Scientist: The target is the molybdopterin synthase sulfur carrier subunit from Aeromicrobium.

Target sequence: MTRIRLFAAARHSVGRAEFGLEELDLNDPTTVGAIIEALSGYAPGARRVLEGCSVLVDGERRSSGGRVEGAQTVDLLPPFAGG

Starting binder: MSRKEILRALKKILREIARAPKGSIRRYYRKFKRELKKFKKGNPKFKKGIKDFIDVLDDVVEIVLGSDDKKEANRLITILEKFAYSIFSSD

In silico complex, binder last:
Amino acid sequence: MTRIRLFAAARHSVGRAEFGLEELDLNDPTTVGAIIEALSGYAPGARRVLEGCSVLVDGERRSSGGRVEGAQTVDLLPPFAGG
Amino acid sequence: MSRKEILRALKKILREIARAPKGSIRRYYRKFKRELKKFKKGNPKFKKGIKDFIDVLDDVVEIVLGSDDKKEANRLITILEKFAYSIFSSD
């Protein structure tokens, strides 16, 4: 099952380090953007932090429209700078 | 220390974290954090990037210490390498 992991500011803003994709009850096809939207509702102020995150699907960076079907992990990190 | 030197040191430390016995991982990680903080003080351009990297490194180390899955540790280390490269190769 796909694991969603939150690091650093993402973890702090949501208050939780990990979700199973099934917990978010999303429709197929599931995208990075759909995951971000679902997580944004978990705590006040999380949306702003999560919208800035870089998202890696099985270690490969993907944009909001990127699909996550068959992935083992989705990792949310601070924005890749950019510095 | 130059950008190339810090990236080389980072890759070495991350490889050691992925391979080391759990009893030594925290020592390597703390030593490396001290070096990163020294570099940050001397290089304000990287201040935010290094802070963000340390925050992610803290979380990854705890995952690695809590798991025996070496393939997972290697995947996380690869992600950290990509993140570091993003920080230190930017202009």

All structures and binding changes here are computed predictions, not measurements.

The first variant puts proline in place of binder Asp52, tyrosine in place of Phe83 and isoleucine in place of Ser90. Asp52 touches target Pro78, Phe83 covers target Leu77, Pro78 and Phe80, and Ser90 grazes target Ala81. True or false: binding weakens.

Colleague: True, it is predicted to be far weaker. Pro52 and Ile90 make no lasting contact, and Tyr83 loses target Pro78. Proline lacks a backbone amide hydrogen and may disturb the binder's third helix, though the swaps aren't separated. The starting design remains the baseline.

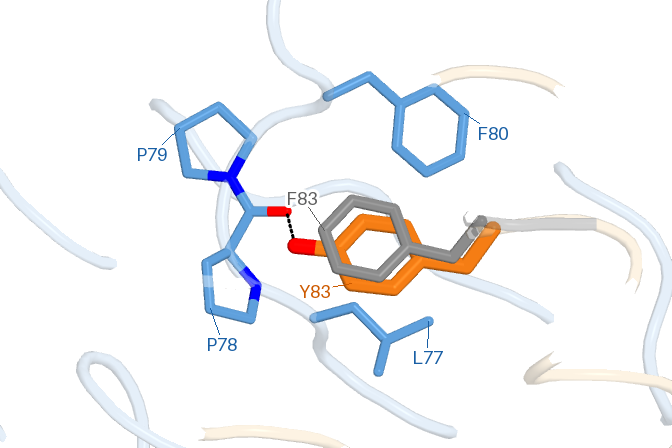
Tyrosine (orange) in place of binder Phe83 (gray), with target Leu77, Pro78 and Phe80 (blue). Here and below, any dashes link polar atoms that lie close in one sampled model; the discussion ignores those that don't recur across predictions.

Scientist: How would you describe the impact of proline in place of binder Asp52, again beside target Pro78, with phenylalanine in place of Ser90, near target Ala81?

Colleague: Strongly negative, by prediction. Pro52 meets target Phe80, Phe90 finds no steady partner, and binder Ser86 loses its hydrogen bond to target Ala81. The shared proline is my main suspect, but position 90 changes both times too.

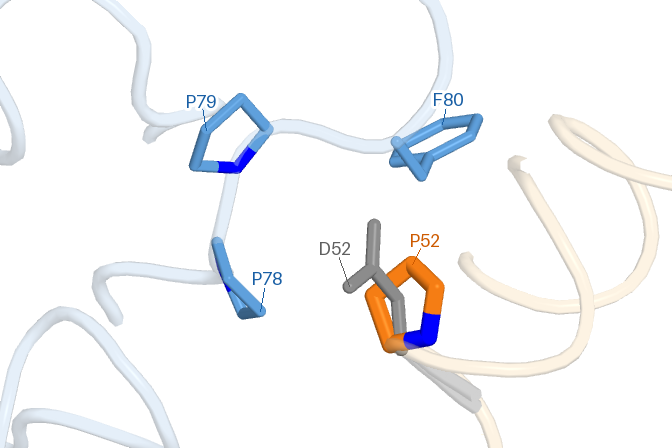
Proline in place of binder Asp52, with target Pro78, Pro79 and Phe80.

Scientist: In the binder's fourth helix, Ile79 rests against target Leu56 and Leu77, and Phe83 against target Leu77, Pro78 and Phe80. Does phenylalanine in place of Ile79, with tryptophan in place of Phe83, improve recognition?

Colleague: No, predicted recognition worsens greatly. Phe79 keeps both leucines, but Trp83 retains only target Phe80, and the binder shifts. The larger rings probably don't fit together here.

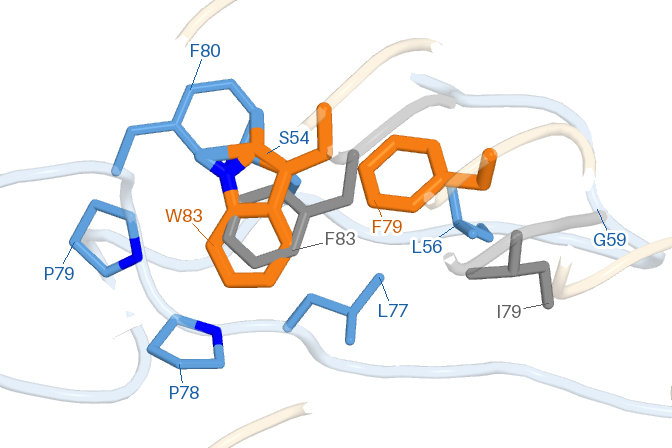
Phenylalanine and tryptophan in place of binder Ile79 and Phe83, with target Leu56, Leu77 and Phe80.

Scientist: Take isoleucine in place of binder Asp52, glutamate in place of Lys70 and isoleucine in place of Ser86. Asp52 touches target Pro78, Lys70 has no steady partner, and Ser86 meets target Phe80 and hydrogen-bonds to the target's Ala81 backbone. Does the grip weaken or strengthen?

Colleague: It is predicted to strengthen, so this becomes the baseline. Ile52 spans target Pro78 and Phe80, Ile86 leans on target Arg61, and binder Ile87 gains target Phe80. Glu70 stays out of contact. Nonpolar side chains plausibly suit this greasy patch, though no single swap can take the credit.

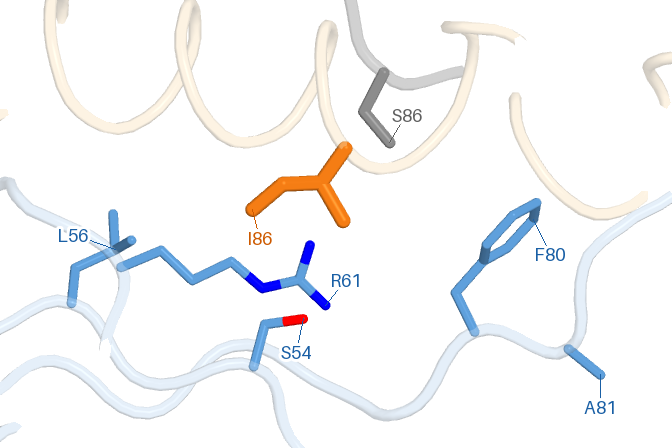
Isoleucine in place of binder Ser86, with target Arg61, Phe80 and Ala81.

Scientist: Binder Glu72 forms salt bridges with target Arg3 and Arg5, and Phe83 now touches target Leu77 and Pro78. Predict complex formation with arginine in place of Glu72 and methionine in place of Phe83.

Colleague: It is predicted to be strongly disfavoured. The binder can't be placed reliably, so its new contacts are unknown. Arginine facing arginines should repel, and losing the aromatic ring may add to the cost.

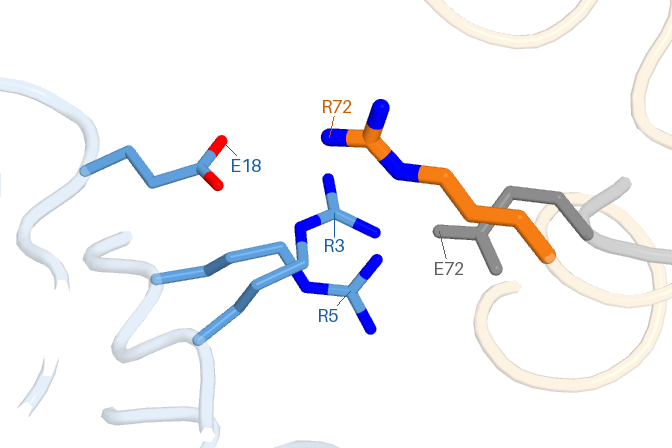
Arginine in place of binder Glu72, overlaid on the baseline's pose, with target Arg3 and Arg5.

Scientist: Binder Ile86 lies against target Arg61, and Ile87 against target Phe80. Is glutamine in place of Ile86, with histidine in place of Ile87, favourable?

Colleague: No, it is computed to be very unfavourable. Gln86 only brushes target Arg61, His87 keeps target Phe80, and binder Ile79 loses target Leu77. This end of the helix seems to prefer nonpolar side chains.

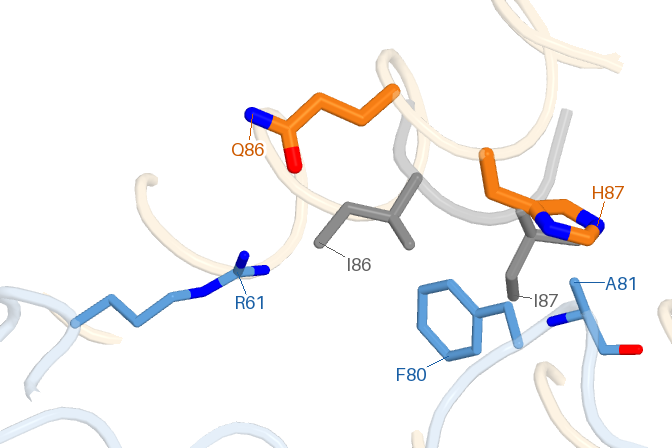
Glutamine and histidine in place of binder Ile86 and Ile87, with target Arg61 and Phe80 and the old binder overlaid on the new pose.

Scientist: Binder Asp59 pairs with target Arg11 and hydrogen-bonds to the target's Ala8 backbone, while Leu76 skims target Arg5 and Phe7. True or false: arginine in place of Asp59, with glutamate in place of Leu76, weakens binding.

Colleague: True, predicted binding falls sharply. Glu76 pairs with target Arg5, and Arg59 bonds to the target backbone at Leu6 and Ala17 but sits near target Arg11. The binder shifts, pulling its Val60 and Ile63 off target Phe7. Repulsion and lost packing probably outweigh the new bonds.

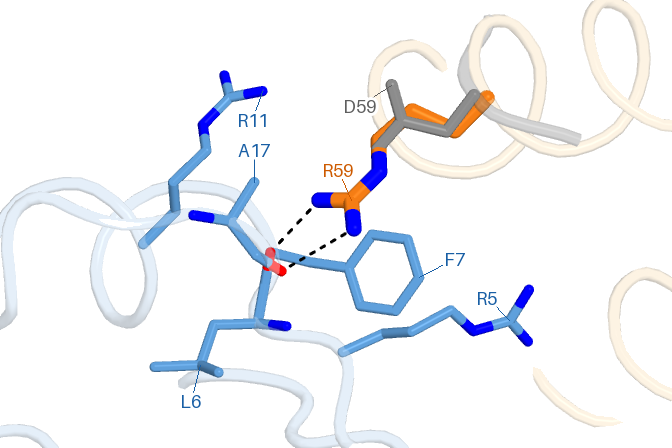
Arginine in place of binder Asp59, with target Leu6, Phe7, Arg11 and Ala17 and the old binder overlaid on the new pose.

Scientist: What is the impact of arginine in place of binder Lys45, asparagine in place of Asp59 and glutamine in place of Glu72? Lys45 is a loop residue without steady contact, and the acids pair with target Arg11, Arg3 and Arg5.

Colleague: Negative, the prediction says. Arg45 stays free, Asn59 keeps the bond to target Ala8, and Gln72 hydrogen-bonds to target Arg3 and Arg5. Binder Glu62 picks up target Arg11, but neutral amides seem poor substitutes for the charged acids.

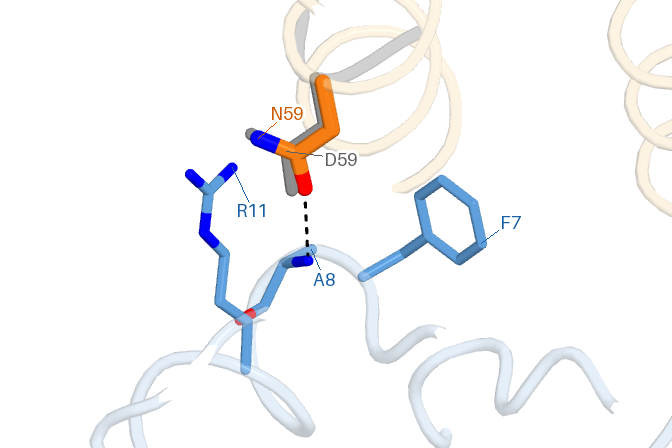
Asparagine in place of binder Asp59, with target Phe7, Ala8 and Arg11.

Scientist: Binder Val56 touches target Phe7 and Pro78, Glu72 holds target Arg3 and Arg5, and Ile87 meets target Phe80. Does recognition improve with alanine in place of Val56, glutamine in place of Glu72 and methionine in place of Ile87?

Colleague: No, modelled recognition is far worse, and no dependable arrangement emerges. Shrinking a central side chain while removing salt bridges could explain it, but there are no contacts to check that against.

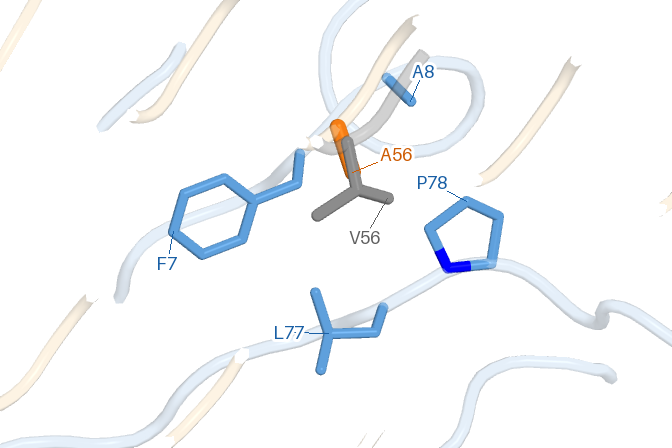
Alanine in place of binder Val56, with target Phe7 and Pro78.

Scientist: Does asparagine in place of binder Asp55, with glutamate in place of Val56, weaken or strengthen the grip? Asp55 grazes target Ala8, and Val56 sits against target Phe7 and Pro78.

Colleague: It weakens the predicted grip greatly, leaving the binder's position uncertain. Burying a charge against those nonpolar rings is the likely problem.

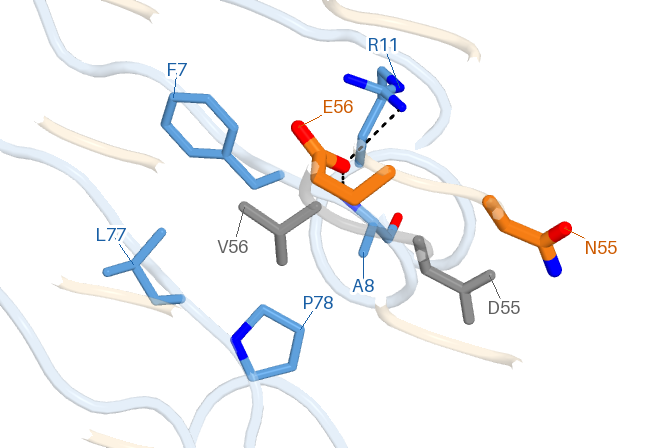
Asparagine and glutamate in place of binder Asp55 and Val56, with target Phe7, Ala8 and Pro78.

Scientist: Binder Gly49, in the third helix, hardly reaches target Phe80, while Ile87 rests on it. Predict complex formation with arginine in place of Gly49 and methionine in place of Ile87.

Colleague: It is predicted to be favoured, and both swaps join the baseline. Arg49 and Met87 lie against target Phe80, binder Phe83 regains that ring, and binder Leu76 settles against target Arg5. Long, flexible side chains may enclose the ring better, though either swap could be responsible.

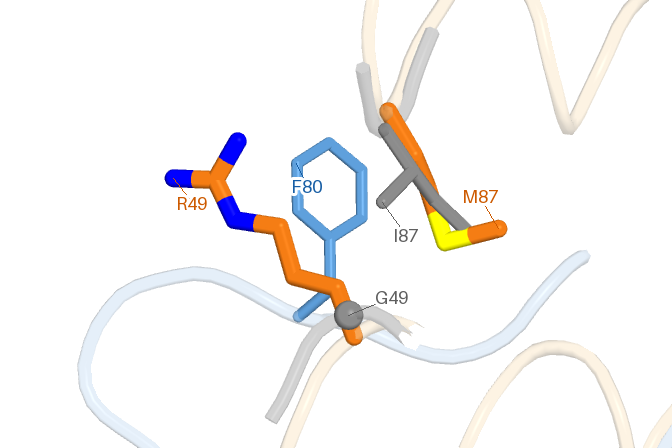
Arginine and methionine in place of binder Gly49 and Ile87, with target Phe80.

Scientist: Is it favourable to put alanine in place of binder Lys47, glutamate in place of Asp55 and glutamate in place of Ser67? Only Asp55 has any regular contact, a light one with target Ala8.

Colleague: It is predicted to be neutral, so the baseline stays. Ala47 is free and Glu55 still just brushes target Ala8. Glu67 gains a salt bridge to target Arg3, but a loop's mobility may limit its value.

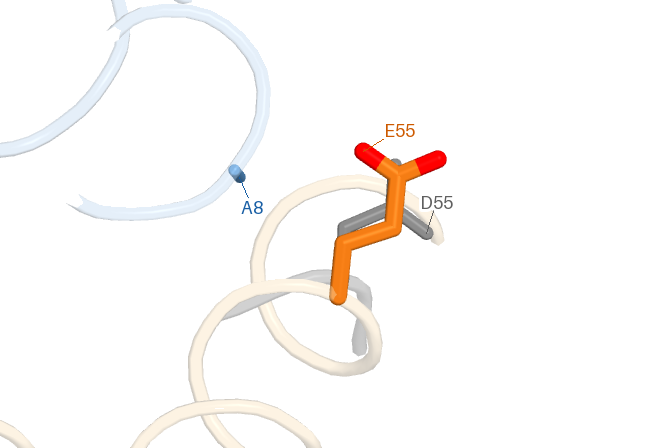
Glutamate in place of binder Asp55, with target Ala8.

Scientist: How would you describe glutamate in place of binder Asp55, beside target Ala8, with asparagine in place of Asp91, at the binder's free end?

Colleague: Negligible in its expected effect. Glu55 keeps the faint contact and Asn91 gains none, so both probably lie too far out to matter.

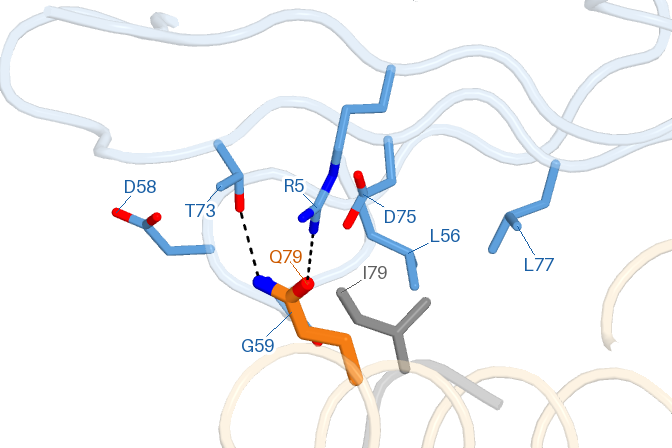
Glutamate in place of binder Asp55, with target Ala8.

Scientist: Binder Glu72 pairs with target Arg3 and Arg5, and Ile79 meets target Leu56 and Leu77. True or false: glutamine in place of each weakens binding.

Colleague: True, computed binding is far weaker. Gln72 keeps only a hydrogen bond to target Arg3. Gln79 leaves the leucines and hydrogen-bonds to target Arg5 and Thr73. Those bonds apparently can't repay the lost salt bridges and nonpolar contact.

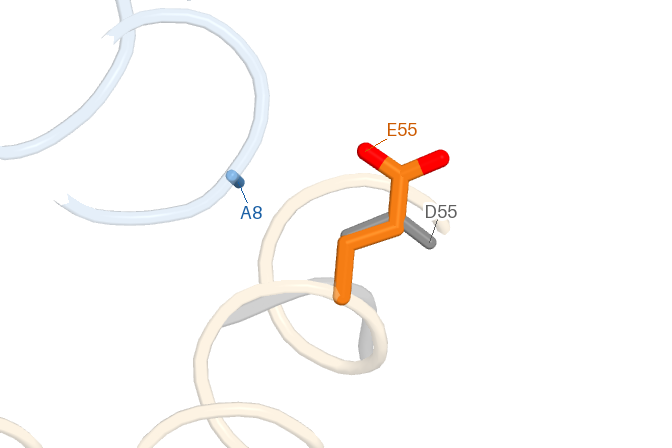
Glutamine in place of binder Ile79, with target Arg5, Leu56, Thr73 and Leu77.

Scientist: Binder Ile63 touches target Phe7, while Thr78 has no steady partner. Does phenylalanine in place of Ile63, with histidine in place of Thr78, improve recognition?

Colleague: No, predicted recognition is about the same. Phe63 adds target Arg5 and Ala17, and His78 grazes target Gly59, whose backbone loses its hydrogen bond from binder Lys82. Gains and losses may cancel, or both may be small.

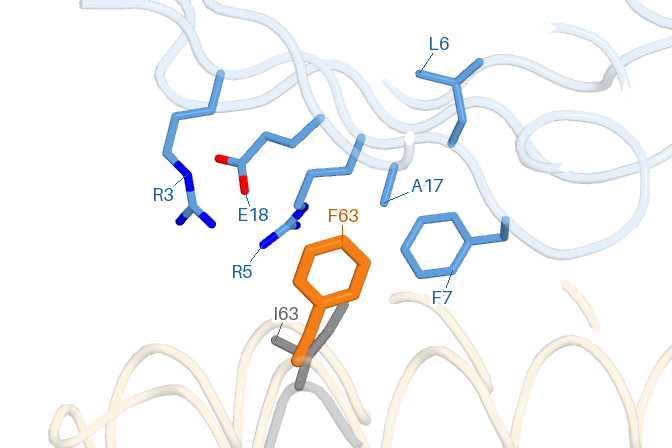
Phenylalanine in place of binder Ile63, with target Arg5, Phe7 and Ala17.

Scientist: Now pair phenylalanine in place of binder Ile63, beside target Phe7, with lysine in place of the binder's own Arg3, which makes no lasting contact. Weaker grip or stronger?

Colleague: Neither, the modelled grip is essentially unchanged, and the baseline keeps Ile63. Lys3 stays free and Phe63 makes the same extra contacts. Binder Lys82 keeps its bond this time, suggesting the ring is tolerated but adds little.

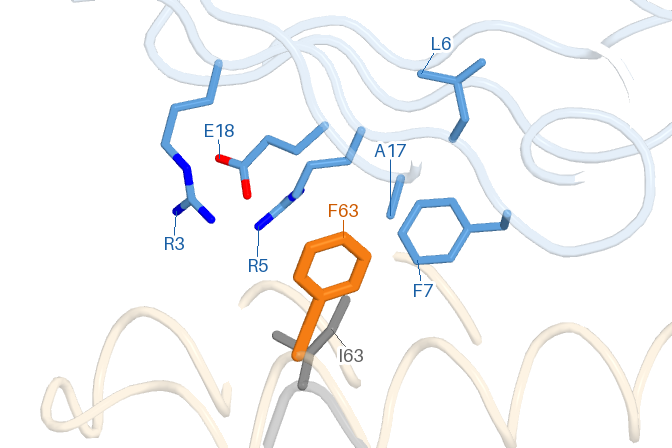
Phenylalanine in place of binder Ile63, with target Arg5, Phe7 and Ala17.

Scientist: Predict complex formation with leucine in place of binder Val56 and valine in place of Ile79. Val56 contacts target Phe7 and Pro78, and Ile79 contacts target Leu56 and Leu77.

Colleague: It is predicted to be disfavoured. Leu56 on the binder trades target Pro78 for Leu77, while Val79 loses both leucines and meets target Asp75. Both swaps stay nonpolar, so size and shape probably matter too.

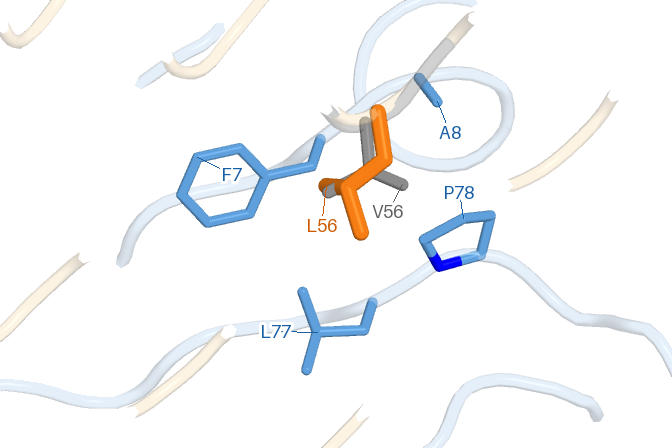
Leucine in place of binder Val56, with target Phe7, Leu77 and Pro78.

Scientist: Binder Arg49 rests on target Phe80 and Leu76 on target Arg5, while Lys82 bonds to target Gly59 and Glu60. Is it favourable to put glutamate in place of Arg49, phenylalanine in place of Leu76 and isoleucine in place of Lys82?

Colleague: No, it is predicted to be unfavourable. Phe76 adds target Phe7 and Ile82 meets target Leu56, but Glu49 only skims target Phe80, and the lysine's hydrogen bond and salt bridge are gone. Those losses likely outweigh the gains.

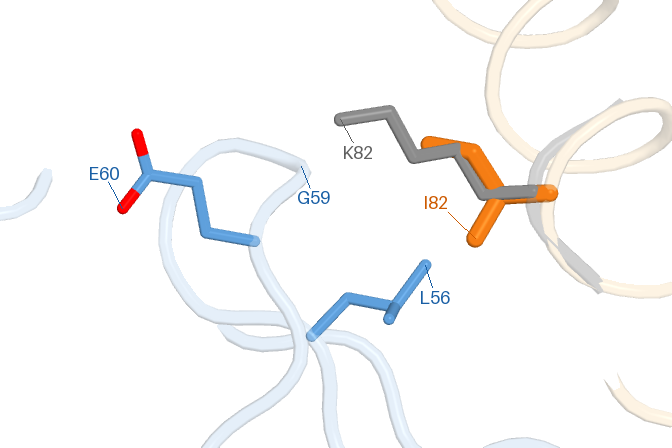
Isoleucine in place of binder Lys82, with target Leu56, Gly59 and Glu60.

Scientist: Which design comes out best overall?

Colleague: The baseline carrying Arg49, Ile52, Glu70, Ile86 and Met87, which is predicted to bind far better than the start.

Final binder: MSRKEILRALKKILREIARAPKGSIRRYYRKFKRELKKFKKGNPKFKKRIKIFIDVLDDVVEIVLGSDDEKEANRLITILEKFAYIMFSSD

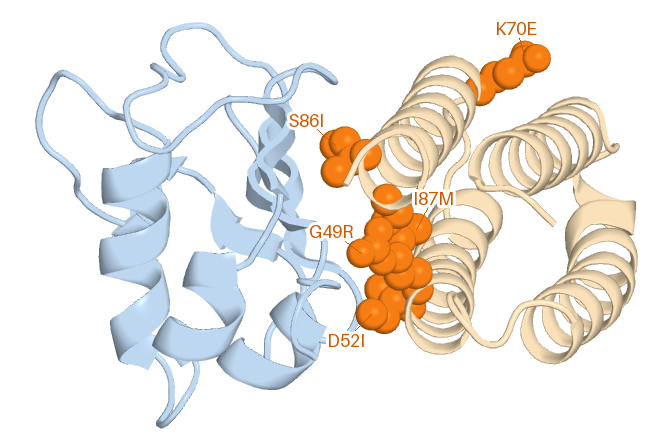
The final complex, with the target pale blue, the binder pale orange and side chains that differ from the start as orange spheres.

Scientist: What does this target want from a binder?

Colleague: The predictions favour a closely fitted nonpolar core. Binder Val56, Val60 and Ile63 cover target Phe7, while binder Ile79 and Phe83 cover target Leu56, Leu77 and Pro78. Around target Phe80, they favour nonpolar side chains at binder positions 52, 86 and 87, and a long one such as arginine at 49.

They also favour complementary charges around that core: binder Asp59 for target Arg11, binder Glu72 for target Arg3 and Arg5, and binder Lys82 for target Glu60.

Since the swaps come in groups, individual lessons are inferences. Still, the predictions argue against proline in the binder's third helix, neutralising or reversing those charges, polar or resized side chains at 56 and 79, and replacing Phe83.